# Varying a nanobody against phosphopantetheine adenylyltransferase

The target is an archaeal phosphopantetheine adenylyltransferase: MARVAVGGTFDPIHDGHLALLRRAFELSGDGEVVIGLTSDEMARSSRTRSVRNYEVREKNLRAVIKKCFGIDDVHITKITDQCGPSIYECFDFIVVSPETLPMAEKINRLRAKKNLPPLQISEIEYQMAQDKVRISSTRVSEGKIDRHGRVLVG

The starting binder is a nanobody (VHH): QVQLVESGGGLVQPGGSLRLSCAASGFTLSDYMMIWVRQAPGKGPEWIAYIFVDGSRIRDDSTKGRFTISRDNAKNTLYLQMTSLKPEDTALYYCARGSRTTGALDYRGPGTQVTVSS

Folding the sequences together gives this model.
């Protein structure tokens, strides 16, 4: 049993996010998964596309987790940068994609400065769309693929 | 009482196919996330295929798309279709149920052995 962190913007949610969450639940066992959901400021600072506000993203994430995993009450907390103290101090694992691996490495450097043990990093592979390109929120939001990676005609 | 019973394992040559079954009783299979897990000798358990409550699925890329999970709600049975089997797929395969509280595995079956050898 372990305490596991997974973070993201989760908008729109797609099968890549489900793979991250699935891996987090696998690692936690009887422990806890804590989902760090980015603030609106953080989500928008790294993107040119629009994202929905935090309250909508949280509601949608809870709905997807219930619909897919059957879990009614999951721990979601707002993060304003990916290095928040609660994420640093309380976790055994962090689950990442190749895109977010550098963030986890940065977190471990900051933990070392605080004389904290490193988080164990669990990196999953990207989920691939029908066209053999990774599923991403940008591609879903642009209408190029659906949330399962099916290529959309048109 | 909750029970999961796997079948369909056995000895198969490389490149072959097997279909594993997992009969569930004591609960409605479609109310839970269901997982196929394998455990090879000297290795930890590996969650290899998932079917979510809503029937959607993702594949673990460790099998490179060779394994497909499905379920038959009328028979309360979970399946794993395995193709292009390789010696590294040799393992005990079991089905497991995801807790609706934590997402952890709360029940599993005894498993069925798959051995891939020439």
């Amino acid at each position: 049993m372990a305490r596991v962190a997974v973070g993201g913007t989760f908008d729109p949610i797609h099968d890549g996010h489900l793979a991250l969450l699935r891996r987090a639940f696998e690692l936690s066992g009887d422990g806890e998964v804590v989902i760090g959901l980015t603030s609106d400021e953080m989500a928008r600072s790294s993107r040119t596309r629009s994202v929905r506000n935090y309250e909508v993203r949280e509601k949608n994430l809870r709905a997807v987790i219930k619909k897919c995993f059957g879990i009614d009450d999951v721990h979601i907390t707002k993060i304003t940068d990916q290095c928040g103290p609660s994420i640093y101090e309380c976790f055994d694992f962090i689950v990442v994609s190749p895109e977010t691996l550098p963030m986890a490495e940065k977190i471990n450097r900051l933990r070392a400065k605080k004389n904290l043990p490193p988080l164990q990093i669990s990196e999953i592979e990207y989920q691939m769309a029908q066209d053999k390109v990774r599923i991403s929120s940008t591609r879903v939001s642009e209408g190029k693929i659906d949330r399962h990676g099916r290529v959309l005609v048109g | 009482q909750v029970q999961l019973v796997e079948s369909g394992g056995g000895l198969v040559q490389p490149g072959g196919s097997l279909r594993l079954s997992c009969a569930a009783s004591g609960f409605t299979l479609s109310d839970y996330m269901m997982i196929w897990v394998r455990q090879a000798p000297g290795k930890g358990p590996e969650w290899i295929a998932y079917i979510f409550v809503d029937g959607s699925r993702i594949r673990d890329d460790s099998t490179k798309g060779r394994f497909t999970i499905s379920r038959d709600n009328a028979k309360n049975t979970l399946y794993l279709q395995m193709t292009s089997l390789k010696p590294e797929d040799t393992a005990l395969y079991y089905c497991a149920r995801g807790s609706r509280t934590t997402g952890a595995l709360d029940y599993r079956g005894p498993g069925t052995q798959v051995t891939v050898s020439s």

The site includes two helical stretches of the target, around R22, F25 and E26 and around K67, C68 and F69, with the loops that follow them, G29 to G31 and G70 to D72. Numbering is sequential along each chain and follows no antibody scheme. All structures and binding effects here are computed, and none has been measured. Each round is compared with the working design, the best variant up to that point.

## 1. R to T at position 57

Replacing R with T at position 57 decreases predicted affinity. This CDR2 arginine has no steady target contact, and threonine only grazes target D15, so the contacts do not explain the loss. R57 stays.

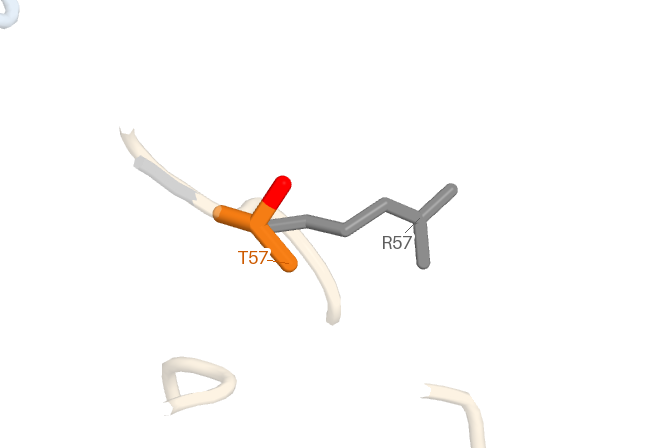
R to T at position 57, old side chain gray and new orange; target residues, blue in close-ups, are too distant to appear here. Here and below, any dashes link polar atoms that lie close in one sampled model; only those that persist from model to model count as bonds in the text.

## 2. F to Y at position 52

F to Y at position 52 is predicted to be deleterious. Either ring at this CDR2 position rests against target L18, C68 and F69, and tyrosine adds a hydrogen bond to target R22. Partly burying the hydroxyl may cost more than that bond returns, and F52 is kept.

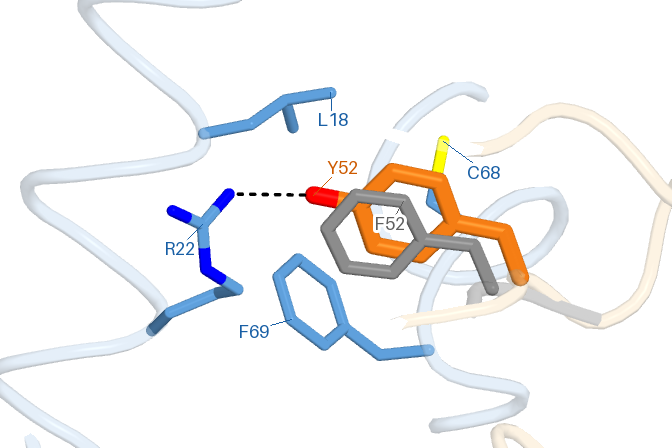
F to Y at position 52, with target L18, R22, C68 and F69.

## 3. V to N at position 53

With V to N at position 53, computed binding goes down sharply. The CDR2 valine lies against target C68, and their backbones share a hydrogen bond. The variant cannot be placed reliably, perhaps because a polar amide substitutes poorly for valine's nonpolar branch.

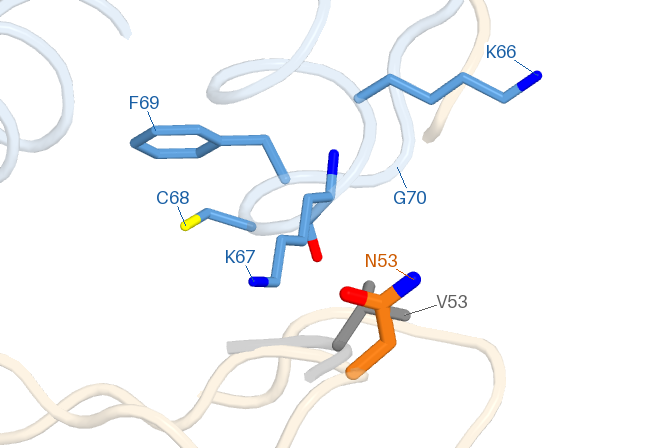
V to N at position 53, overlaid on the earlier pose beside target K66 to G70.

## 4. A to Q at position 104

The variant with A to Q at position 104 ranks far lower. In CDR3, alanine sits against target G29, whereas the glutamine variant has no dependable pose. A close approach to the target backbone may leave room for little more than a methyl group.

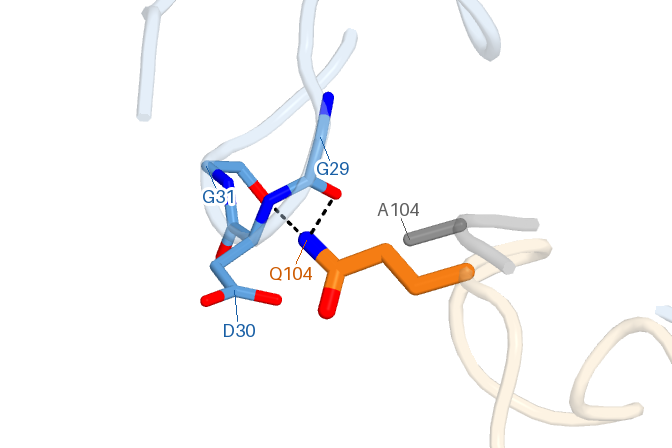
A to Q at position 104, with target G29, D30 and G31.

## 5. G to N at position 103

G to N at position 103 greatly decreases predicted affinity. Glycine only brushes target F25 and I71, and the variant's placement is uncertain. CDR3 may need a backbone bend here that glycine adopts most easily.

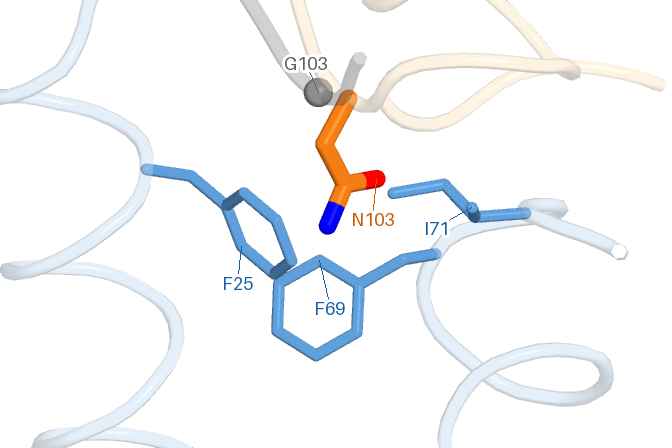
G to N at position 103, overlaid on the earlier pose near target F25, F69 and I71.

## 6. V to F at position 53 and D to Y at position 54

Together, V to F at position 53 and D to Y at position 54 are predicted to be strongly deleterious. The original residues form backbone hydrogen bonds with target C68 and K67, respectively. Two aromatic rings may crowd this close pairing, but no reliable pose emerges and neither replacement can be blamed alone.

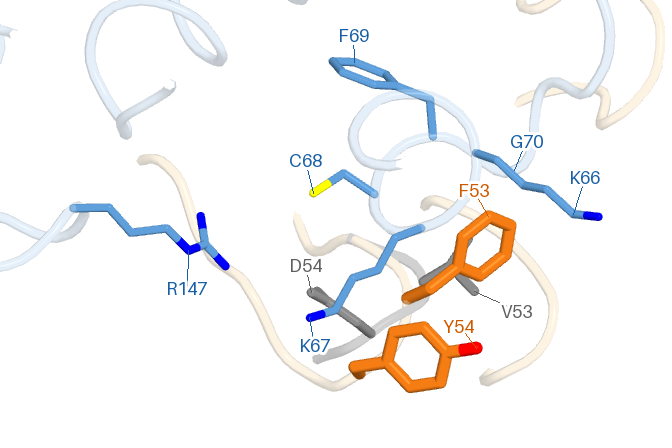
V to F at position 53 and D to Y at position 54, overlaid on the earlier pose by target K66 to G70 and R147.

## 7. S to P at position 56 and I to N at position 58

Computed binding goes far down with S to P at position 56 and I to N at position 58. In CDR2, serine skims target C68 while isoleucine meets target D15, L18 and A19. The variant's pose is uncertain; proline could distort the loop, asparagine could give up nonpolar contact, or both.

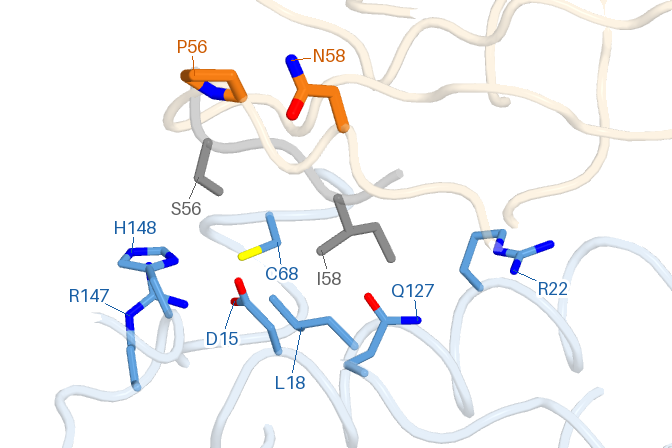
S to P at position 56 and I to N at position 58, overlaid on the earlier pose near target D15, L18, R22 and C68.

## 8. F to Y at position 52 and A to T at position 104

Pairing F to Y at position 52 with A to T at position 104 ranks much lower. Without a trustworthy pose, it is unclear what becomes of the ring's contacts or alanine's contact with target G29. Tyrosine is unfavorable alone, and branched threonine may add crowding. The working design is still the starting sequence.

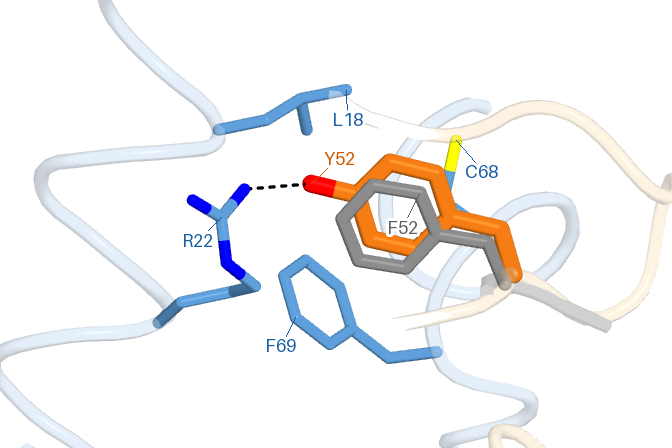
F to Y at position 52, shown with target L18, R22, C68 and F69.

## 9. G to R at position 98

Replacing G with R at position 98 increases predicted affinity. This CDR3 glycine has no steady target contact, but arginine hydrogen bonds to target S28 and the backbone of target F25 and G29. Its long reach and positively charged donor group plausibly suit the exposed carbonyls at a helix end.

The pose shifts as well. Binder M33 gains target F25, binder W47 trades packing against target E26 for G29, and binder Y50 gives up packing against target R22 while bonding to the E26 backbone. Binder F52 leaves target L18. R98 joins the working design.

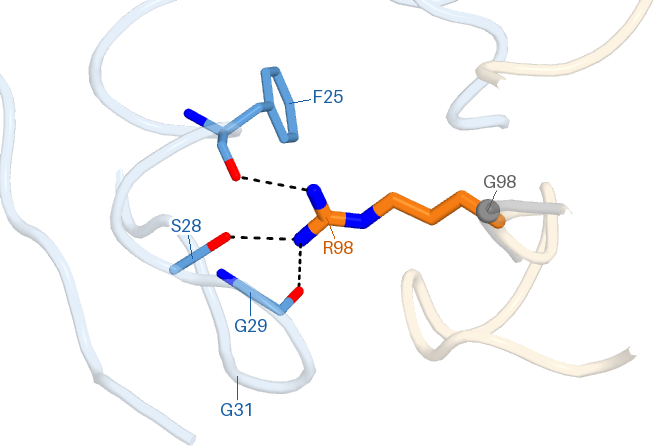
G to R at position 98, with the old binder overlaid on the new pose by target F25, S28, G29 and G31.

## 10. L to F at position 29

L to F at position 29 is predicted to be highly deleterious. Neither residue at this CDR1 position steadily touches the target, yet binder M33 loses target F25 and F69. The larger ring may reshape CDR1 from within, and L29 is retained.

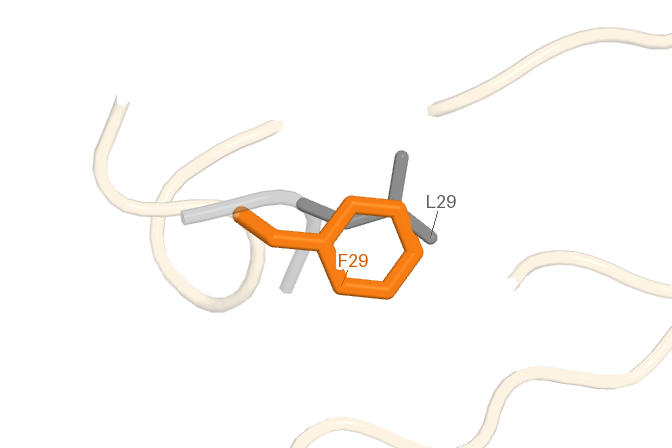
L to F at position 29, with no target residue near enough to draw.

## 11. R to T at position 57 and L to P at position 105

Computed binding goes up with R to T at position 57 and L to P at position 105. Position 57 has no steady target contact before or after. In CDR3, leucine's backbone hydrogen bond to target D30 gives way to proline resting against that residue. Binder A104 also gains target D30 and binder M33 reaches target I71, while binder Y50 loses its bond to target E26.

Proline may settle the loop, and T57 alone ranks lower in round 1, but that is a different background, so the credit stays with the pair. Both are carried forward.

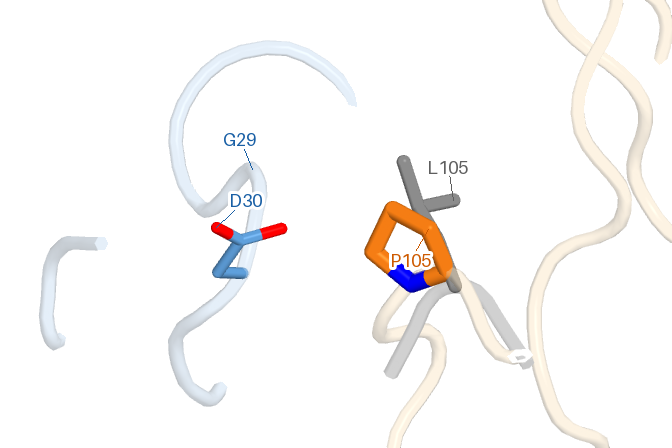
L to P at position 105, with target G29 and D30.

## 12. F to M at position 52

With F to M at position 52, predicted affinity decreases steeply. Phenylalanine now lies against target R22 and F69, and the methionine variant cannot be positioned with confidence. Taken with round 2, this suggests a preference for a flat ring without a polar group.

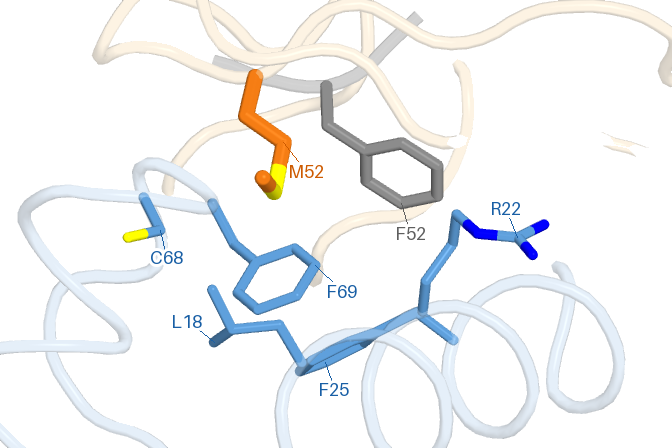
F to M at position 52, with target L18, R22, F25, C68 and F69.

## 13. R to Y at position 98

R to Y at position 98 ranks far lower. The variant gives no reliable pose, and a rigid, neutral phenol probably cannot reproduce arginine's hydrogen bonds to target F25, S28 and G29.

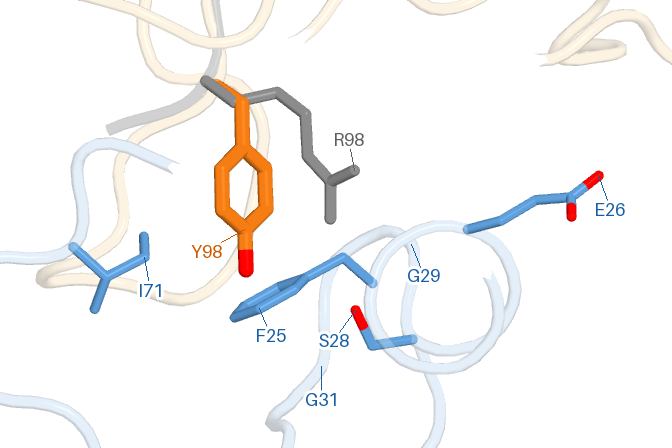
R to Y at position 98, overlaid on the earlier pose near target F25, E26, S28 and G29.

## 14. R to N at position 98

R to N at position 98 sends computed binding sharply down. Asparagine can donate hydrogen bonds but seems too short, making no steady target contact. The pose shifts: binder W47 returns from target G29 to E26, binder Y50 returns to target R22, and binder M33 loses target F25 and I71. R98 stays.

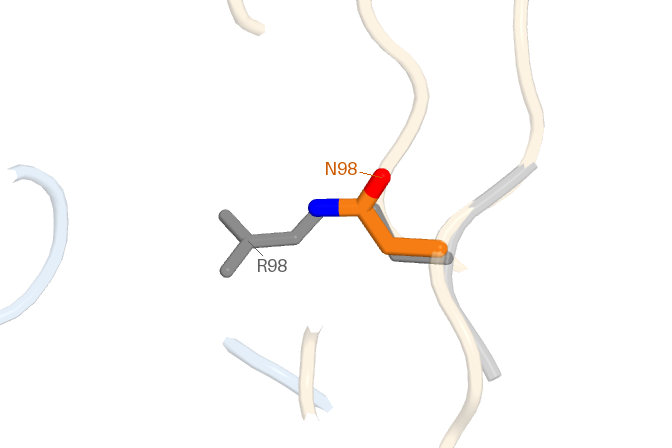
R to N at position 98, with the old binder overlaid on the new pose and no target residue close enough to draw.

## 15. S to W at position 56 and G to Y at position 103

Combining S to W at position 56 with G to Y at position 103 is predicted to be strongly deleterious. Tryptophan meets target R22, as serine now does. Where glycine only grazes target G29 and I71, tyrosine contacts target F25, G31, E32, V33 and I71 and hydrogen bonds to the V33 backbone.

Binder P105, however, loses target D30. Strain in CDR3 might outweigh the added contacts, though tryptophan's share is unknown. Neither replacement is kept.

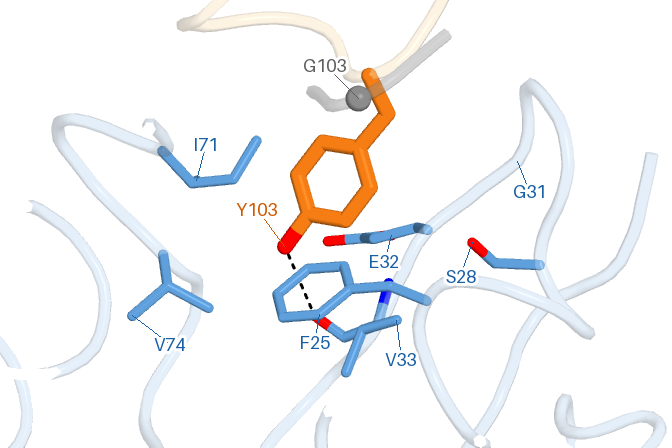
G to Y at position 103, with target residues including F25, G31, E32, V33 and I71.

## 16. P to H at position 105

P to H at position 105 is predicted to be beneficial. Proline simply rests against target D30, whereas histidine lies against target G29 and hydrogen bonds to D30 through both backbone and side chain. Restoring the backbone NH that proline lacks, and adding a polar ring, probably suits this acidic loop. H105 enters the working design.

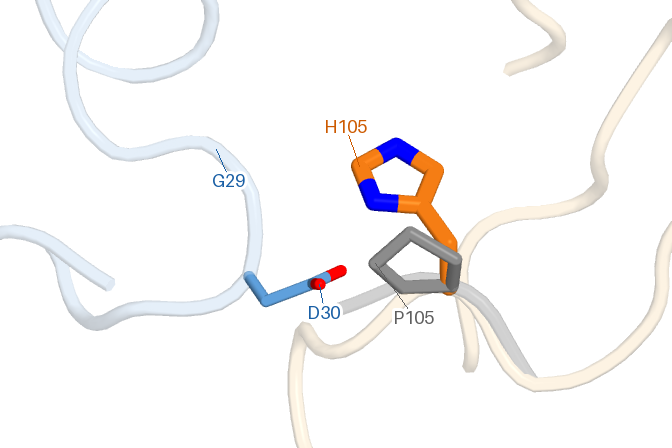
P to H at position 105, with target G29 and D30.

## 17. L to F at position 29

In this background, L to F at position 29 greatly decreases predicted affinity. The position still has no steady target contact, but binder M33 loses target F25, F69 and I71. As in round 10, an indirect disturbance of CDR1 seems likely, and L29 stays.

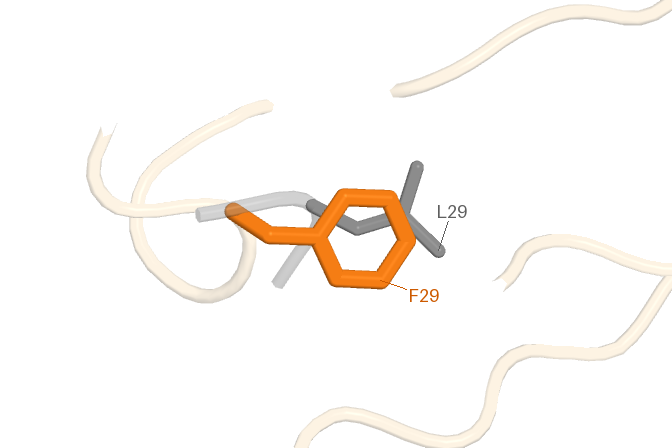
L to F at position 29, with no target residue within drawing range.

## What the predictions favor

The best design, from round 16, ranks far higher than the start and has a confidently predicted interface. It carries T57, R98 and H105: QVQLVESGGGLVQPGGSLRLSCAASGFTLSDYMMIWVRQAPGKGPEWIAYIFVDGSTIRDDSTKGRFTISRDNAKNTLYLQMTSLKPEDTALYYCARRSRTTGAHDYRGPGTQVTVSS

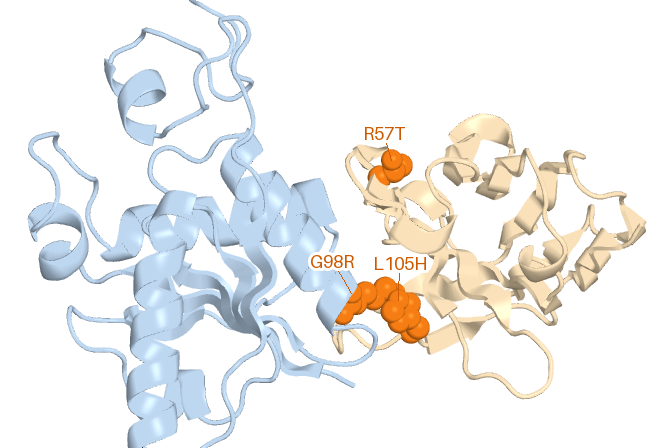
The whole final complex, target pale blue and binder pale orange, with side chains that differ from the start as orange spheres.

In CDR3, the predictions favor polar side chains with suitable reach: arginine at 98 for the target helix end at F25, S28 and G29, and histidine at 105 for target D30. Binder R100, never varied, adds a salt bridge and a backbone bond with target D72.

Nonpolar contact comes from binder M33, against target F25, F69 and I71, and from an unsubstituted phenyl ring at 52, against target R22 and F69. Compact binder V53 and D54 pair with the backbone of target C68, while binder Y50, S56 and I58 cover target R22 and E26. T57 has no demonstrated benefit of its own.

The predictions favor keeping binder G103 and A104 small. They disfavor tyrosine or asparagine at 98, tyrosine or methionine at 52, asparagine at 53, and phenylalanine at 29, where extra bulk appears to disturb the interface from a distance.